Redesigning a minibinder for a SPRY-associated domain-containing protein

The target is a SPRY-associated domain-containing protein from Clupeocephala, possibly just one domain of it.

Target sequence: AFHFNTTCLSLYFFCVGRLTGCKLTDTSCKVLASVLSSNPSHLRELDLSNNDLKDSGVKLLSAGLGDPHCRLETLRLSGCLVTEEGCASLVSALRSNPSHLRELDLSYNHPGDSGVRLLSAGLEDPHCRLEKLKYVEGLCQCSYQTCFTFQAS

Starting binder sequence: SSEGVERAFDEMAEVGKESPMMGALYELFRVIYEERAEELKEEGDEEGLRKLNENMEEVLKENIEFYRRNQ

A model of the two together, with the target as the first chain:
Amino acid sequence: AFHFNTTCLSLYFFCVGRLTGCKLTDTSCKVLASVLSSNPSHLRELDLSNNDLKDSGVKLLSAGLGDPHCRLETLRLSGCLVTEEGCASLVSALRSNPSHLRELDLSYNHPGDSGVRLLSAGLEDPHCRLEKLKYVEGLCQCSYQTCFTFQAS
Amino acid sequence: SSEGVERAFDEMAEVGKESPMMGALYELFRVIYEERAEELKEEGDEEGLRKLNENMEEVLKENIEFYRRNQ
Repeated sequence: AFHFNTTCLSLYFFCVGRLTGCKLTDTSCKVLASVLSSNPSHLRELDLSNNDLKDSGVKLLSAGLGDPHCRLETLRLSGCLVTEEGCASLVSALRSNPSHLRELDLSYNHPGDSGVRLLSAGLEDPHCRLEKLKYVEGLCQCSYQTCFTFQAS
Repeated sequence: SSEGVERAFDEMAEVGKESPMMGALYELFRVIYEERAEELKEEGDEEGLRKLNENMEEVLKENIEFYRRNQ
């Protein structure tokens, strides 16, 4: 991985991709979904933090995450302008492809009570392998953040 | 340079014929590059564009090398 002032870390072929702060667009998300669903897919960790993906970008990515060829284990979407609609898309993807994702970071987003409930309900699926779910809810700061770190093991 | 990055993209396109994953990565890197390059050109940011070309060339070469080494 590497940085430069106004753009992104590279996506590495084998297991780790970092595209933080890259001004990703819906077009980029659509193509990235095809990377996730490639056969074979070797990508295991993907960090897309600090991109204004919004719910539309997350919906596009979710199509790739839900594909049985996707074997991603860690997904970071910190600070991506995700709301309850994006959470719904992610839950739907996890139901379609529940066996691999172990960590989901949605910190510094806006899931709302509805988004939290959707994610929590998704974790109740016995096929779900998710071990760590991170999010920050509302504007209540330090104590609220620590209350909502959930680990399923 | 713009010539160096285009040669690297050409090489990655060839690798993409062998590997669907590398082909998909080519498409991803191309979209990111073209959108950012156009933005920098519109801003008149010549130094930013030079850095983008250099960085993307290196990214492409690293991914091609990594793929070939791990065949």

None of these binders has been made or tested, so every structure and outcome is computed rather than measured.

Do M21V and N63M together leave the binder's affinity intact? Prediction: no, affinity drops. In the starting design, M21 rests against the target's F13 and V35, and N63 hydrogen bonds to the backbone of target L11. Valine is shorter, and methionine's side chain cannot donate that bond. The variant has no reliable modelled pose, however, so neither substitution can be singled out. The starting design remains the parent sequence.

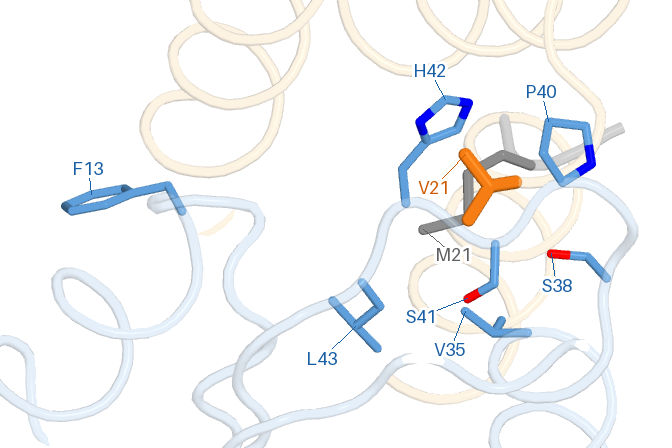
M21V near target F13, V35 and H42, with the old side chain in gray, the new one in orange and target residues in blue. Dashes in these pictures mark polar contacts in a single prediction; the description keeps to bonds found in a majority of the models.

Is M21E likely to strengthen binding? Prediction: yes, and by a large margin. Glutamate trades methionine's contacts with target F13 and V35 for the loop residues S38, S41 and H42, hydrogen bonding to both the backbone and side chain of H42. This polar loop probably suits a carboxylate better than a greasy chain. The binder's L28 also gains contact with target S28. M21E joins the parent sequence.

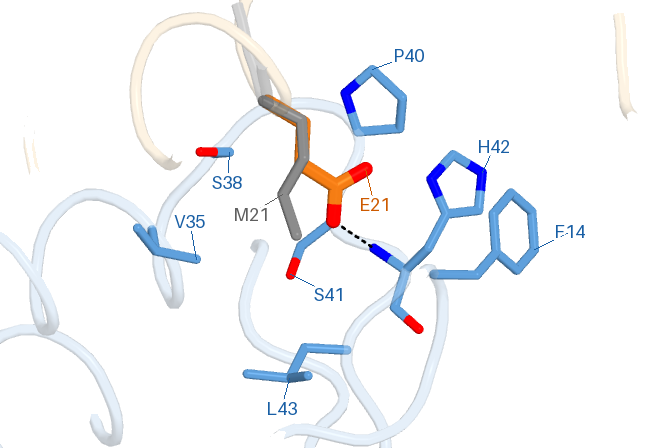
M21E beside target S38, S41 and H42.

Would a variant with L40F and L52M outcompete the parent sequence for the target? Prediction: yes, plausibly it would. Neither position touches the target consistently before or after the change, so the contacts do not explain the gain. Both substitutions are carried forward.

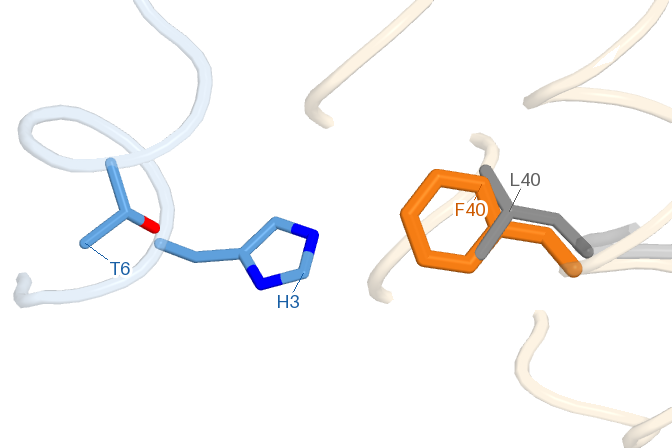
L40F, shown with target H3 and T6.

Does V31A leave affinity intact? Prediction: no, affinity drops sharply. The binder's V31 sits against T27 and S28 on a target helix, while alanine keeps no lasting contact. Trimming the side chain probably leaves a gap in the packing, and valine stays.

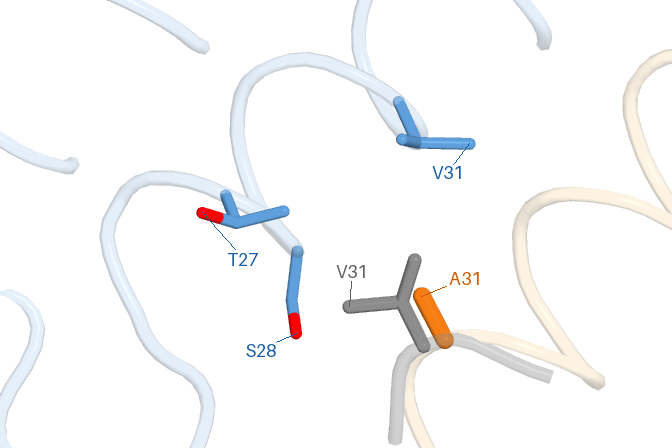
V31A opposite target T27, S28 and V31.

Is N55S likely to strengthen binding? Prediction: no, it is probably neutral. N55, on the binder's third helix, hydrogen bonds to the backbone of target T7, whereas the shorter serine only grazes T6 and L9. That bond appears to contribute little. The parent sequence is unchanged.

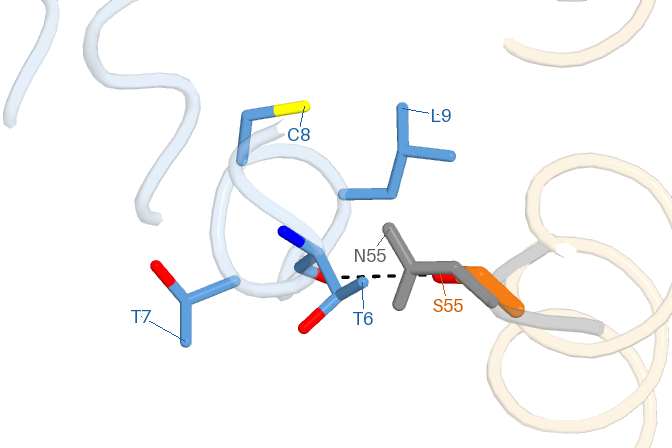
N55S alongside target T6, T7 and L9.

Would a variant with I32Q and E62A outcompete the parent sequence? Prediction: no, plausibly it would lose by a wide margin. I32 nestles against target L19 and L24. Glutamine keeps L24, reaches L9 and C22, and hydrogen bonds to the backbone of K23. Position 62 goes from no regular contact to brushing target F13. The binder also shifts, and E21 loses its contact with S41 and its bond to the H42 side chain. A polar amide may sit poorly among leucines, though this trial cannot separate the two substitutions. Neither is kept.

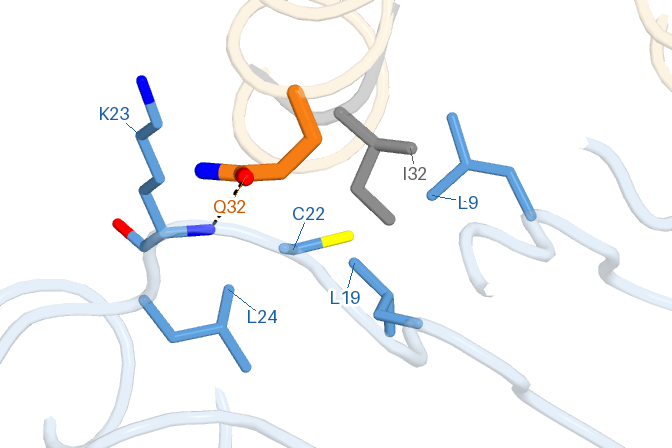
I32Q near target L19, C22, K23 and L24, with the old binder laid onto the new pose.

Do L28I and N55S together leave affinity intact? Prediction: no, affinity falls steeply. The binder's L28 spans target S28, V31, L32 and V35. Isoleucine holds V31 and L32 and picks up L19 but gives up S28 and V35, while S55 only skims T6. The binder moves, and E21 loses S38, S41 and its bond to the H42 backbone. Since N55S looked neutral alone, L28I is the likelier cause. Both are discarded.

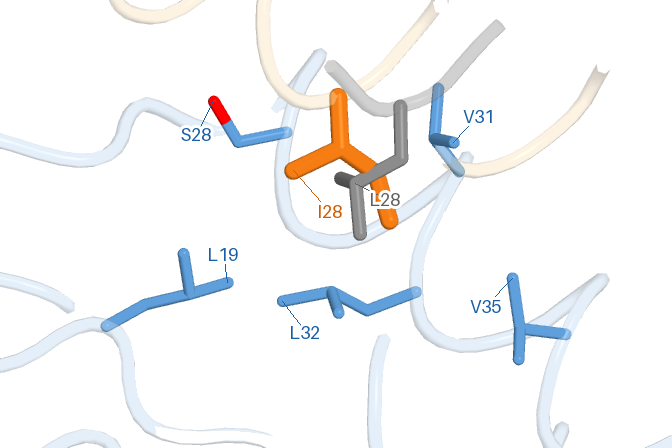
L28I facing target L19, S28, V31, L32 and V35.

Are E21H and R36Q likely to strengthen binding? Prediction: no, they probably weaken it. Histidine bonds to the backbones of target F14 and H42 and touches L43, but lacks glutamate's contacts with S38 and S41 and its bond to the H42 side chain. Q36 removes a positive charge from beside target K23 and bonds to the backbone of C22. That looks helpful, so the loss may come from position 21, although neither change is isolated. The parent sequence stands.

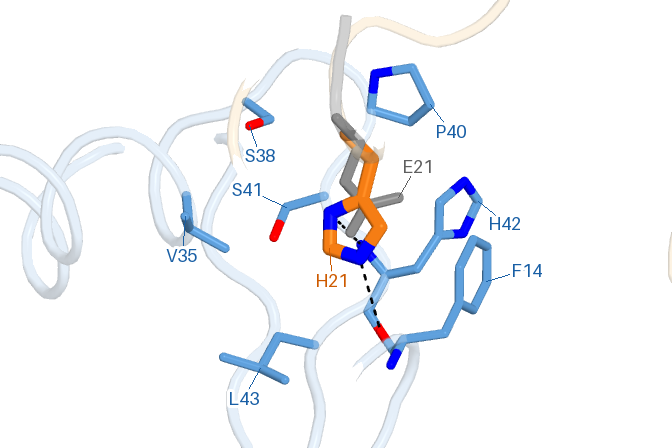
E21H near target F14, S38, S41, H42 and L43.

Would the V31H variant outcompete the parent sequence? Prediction: no, plausibly it would lose heavily. Histidine keeps valine's contacts with target T27 and S28 and even adds hydrogen bonds to T25 and S28, so lost contacts are not the explanation. Together with V31A, this suggests a spot that fits a compact nonpolar side chain of about valine's size. V31 is retained.

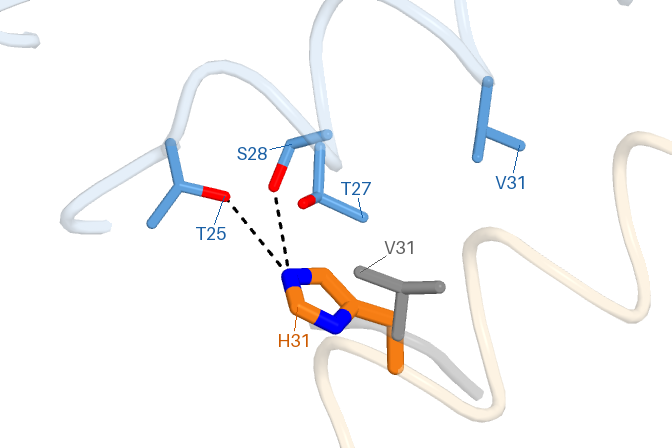
V31H beside target T25, T27 and S28.

Does L28I on its own leave affinity intact? Prediction: no, the drop is large. Isoleucine again exchanges target S28 and V35 for L19, the binder shifts, and E21 loses the same loop contacts. Leucine and isoleucine are isomers, but isoleucine branches closer to the backbone, which probably changes how the binder's helix seats against the target's. Leucine stays.

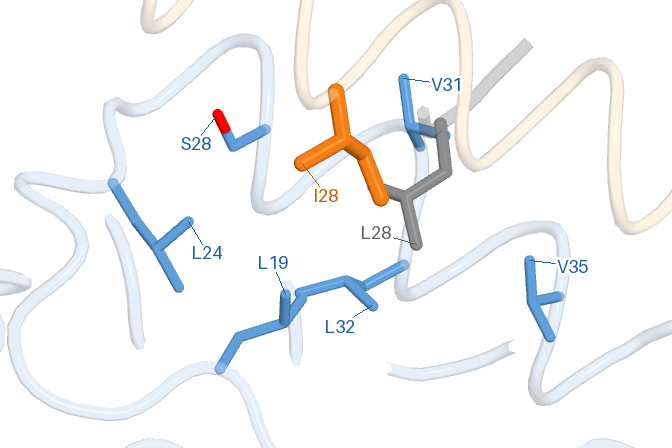
L28I among target L19, S28, V31, L32 and V35.

Are P20S and A24R likely to strengthen binding? Prediction: yes, likely. A24 touches only target V35. Arginine keeps that contact, lies along S34, and hydrogen bonds to S37 and the backbone of S34. Position 20 stays marginal, with proline grazing target S38 and N39 and serine only N39. Arginine's long reach to the polar end of the target helix is the more obvious explanation, though it is not tried alone. Both enter the parent sequence.

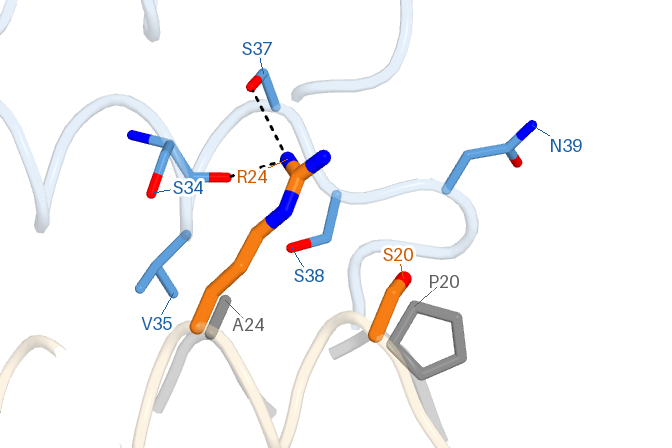
A24R and P20S near target S34, V35, S37, S38 and N39.

Would a variant with E21W and F66W outcompete the parent sequence? Prediction: no, plausibly it would lose. W21 covers target V35, S38, S41, H42 and L43 but makes none of glutamate's hydrogen bonds. At position 66, tryptophan swaps phenylalanine's contacts with target Y12 and F13 for F13 and F14. Broader coverage may not repay the lost bonds to H42, though either substitution could be responsible. Neither is carried forward.

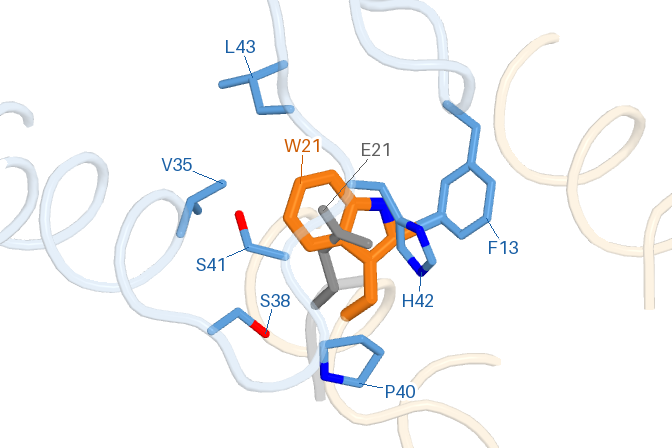
E21W against target V35, S38, S41, H42 and L43.

Do E35L and N55L together leave affinity intact? Prediction: no, affinity drops substantially. The binder's E35 hydrogen bonds to target T25, and N55 now rests against T6. No dependable pose emerges for the variant, so its contacts are unknown. Leucine cannot supply the bond to T25, which is one possible cause, but the change at 55 may also matter. Both are set aside.

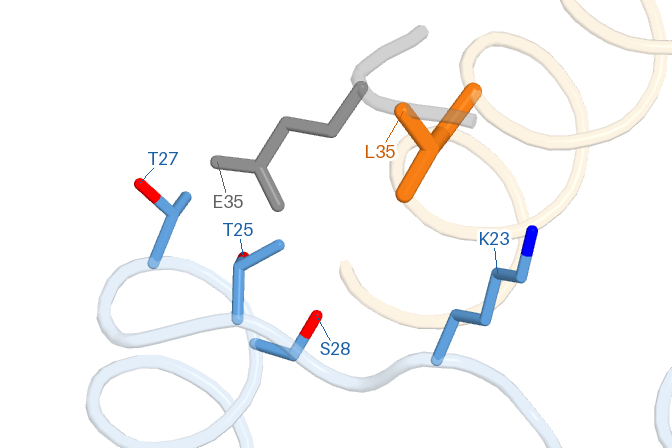
E35L near target K23, T25, T27 and S28.

Are E34D and E62A likely to strengthen binding? Prediction: no, they are probably neutral. Neither binder position has a persistent target contact in either version. The tolerance of E62A here points further toward I32Q as the cause of the earlier loss. The parent sequence stays as it is.

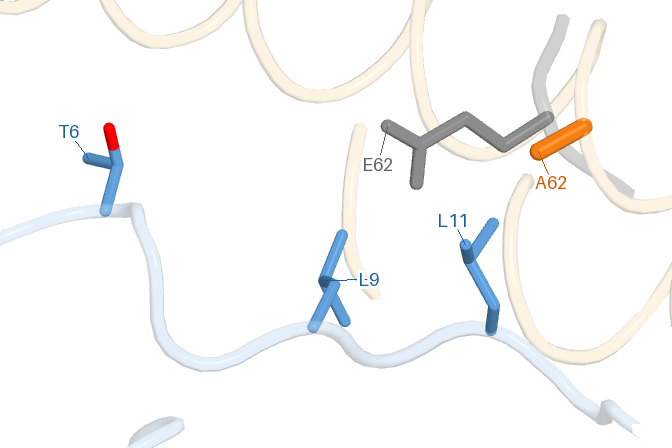
E62A, shown with target T6, L9 and L11.

Would L28I outcompete the parent sequence now that it carries S20 and R24? Prediction: no, plausibly it would lose by a lot. Isoleucine contacts only target V31 and L32, again missing S28 and V35. E21 loses S38 and S41, and R24's hydrogen bond moves from the backbone of S34 to its side chain. Position 28 seems to help place its neighbors, and it remains leucine.

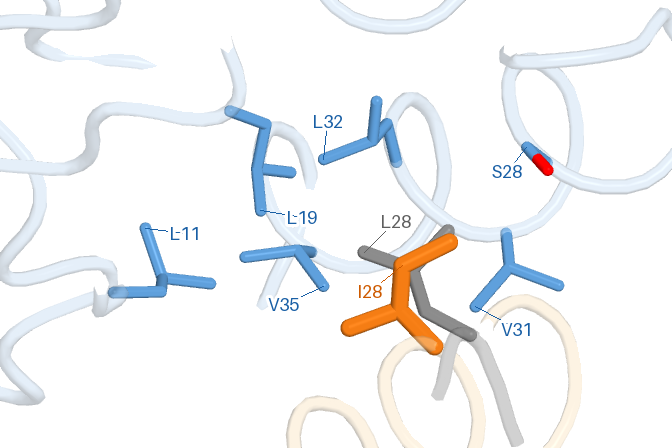
L28I opposite target S28, V31, L32 and V35.

Does F66I leave affinity intact? Prediction: yes, affinity is about the same. F66 lies against target Y12 and F13, and isoleucine keeps only Y12. An aromatic ring appears dispensable here, but with nothing gained, the substitution is not adopted.

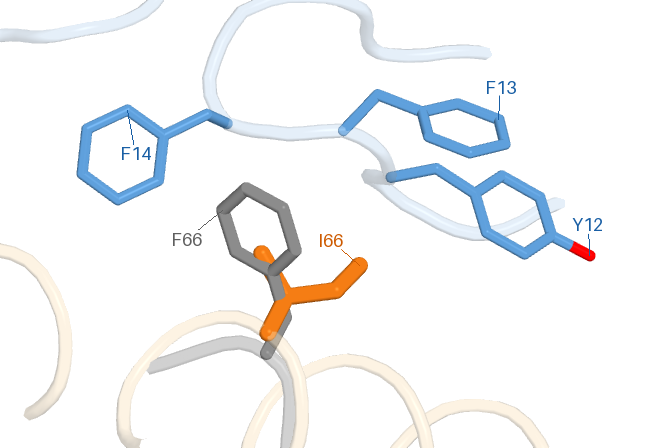
F66I next to target Y12, F13 and F14.

The best design overall combines P20S, M21E, A24R, L40F and L52M. It has a confidently modelled interface and is predicted to bind far better than the starting design.

Final binder sequence: SSEGVERAFDEMAEVGKESSEMGRLYELFRVIYEERAEEFKEEGDEEGLRKMNENMEEVLKENIEFYRRNQ

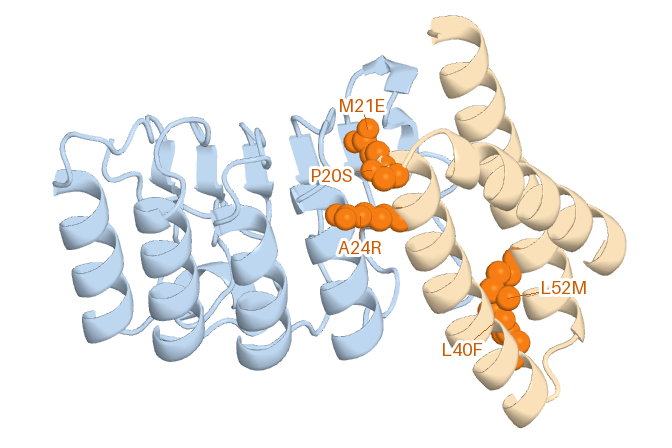
The whole final complex, with the target in pale blue, the binder in pale orange and side chains that differ from the start as orange spheres.

For this target, the predictions favor a binder whose second helix presents a closely fitted nonpolar center. That means leucine at 28 against target S28, V31, L32 and V35, valine at 31 against T27 and S28, and probably isoleucine at 32 against L24. The binder's L25 and F29 extend this surface to target L11 and L9, though neither was varied.

At the ends of that surface, the predictions favor polar side chains. Glutamate at 21, bonded to target H42, has the clearest support, followed by arginine at 24 reaching S34 and S37. At the other end, the binder's E35 bonds to target T25 and the unvaried E39 forms a salt bridge with K23. The third helix looks more forgiving, accepting serine at 55, alanine at 62 and isoleucine at 66.

The changes to avoid are isoleucine at 28, alanine or histidine at 31 and, less certainly, glutamine at 32 or replacing the glutamates at 21 and 35. In these predictions, a new hydrogen bond does not make up for disturbing the nonpolar center.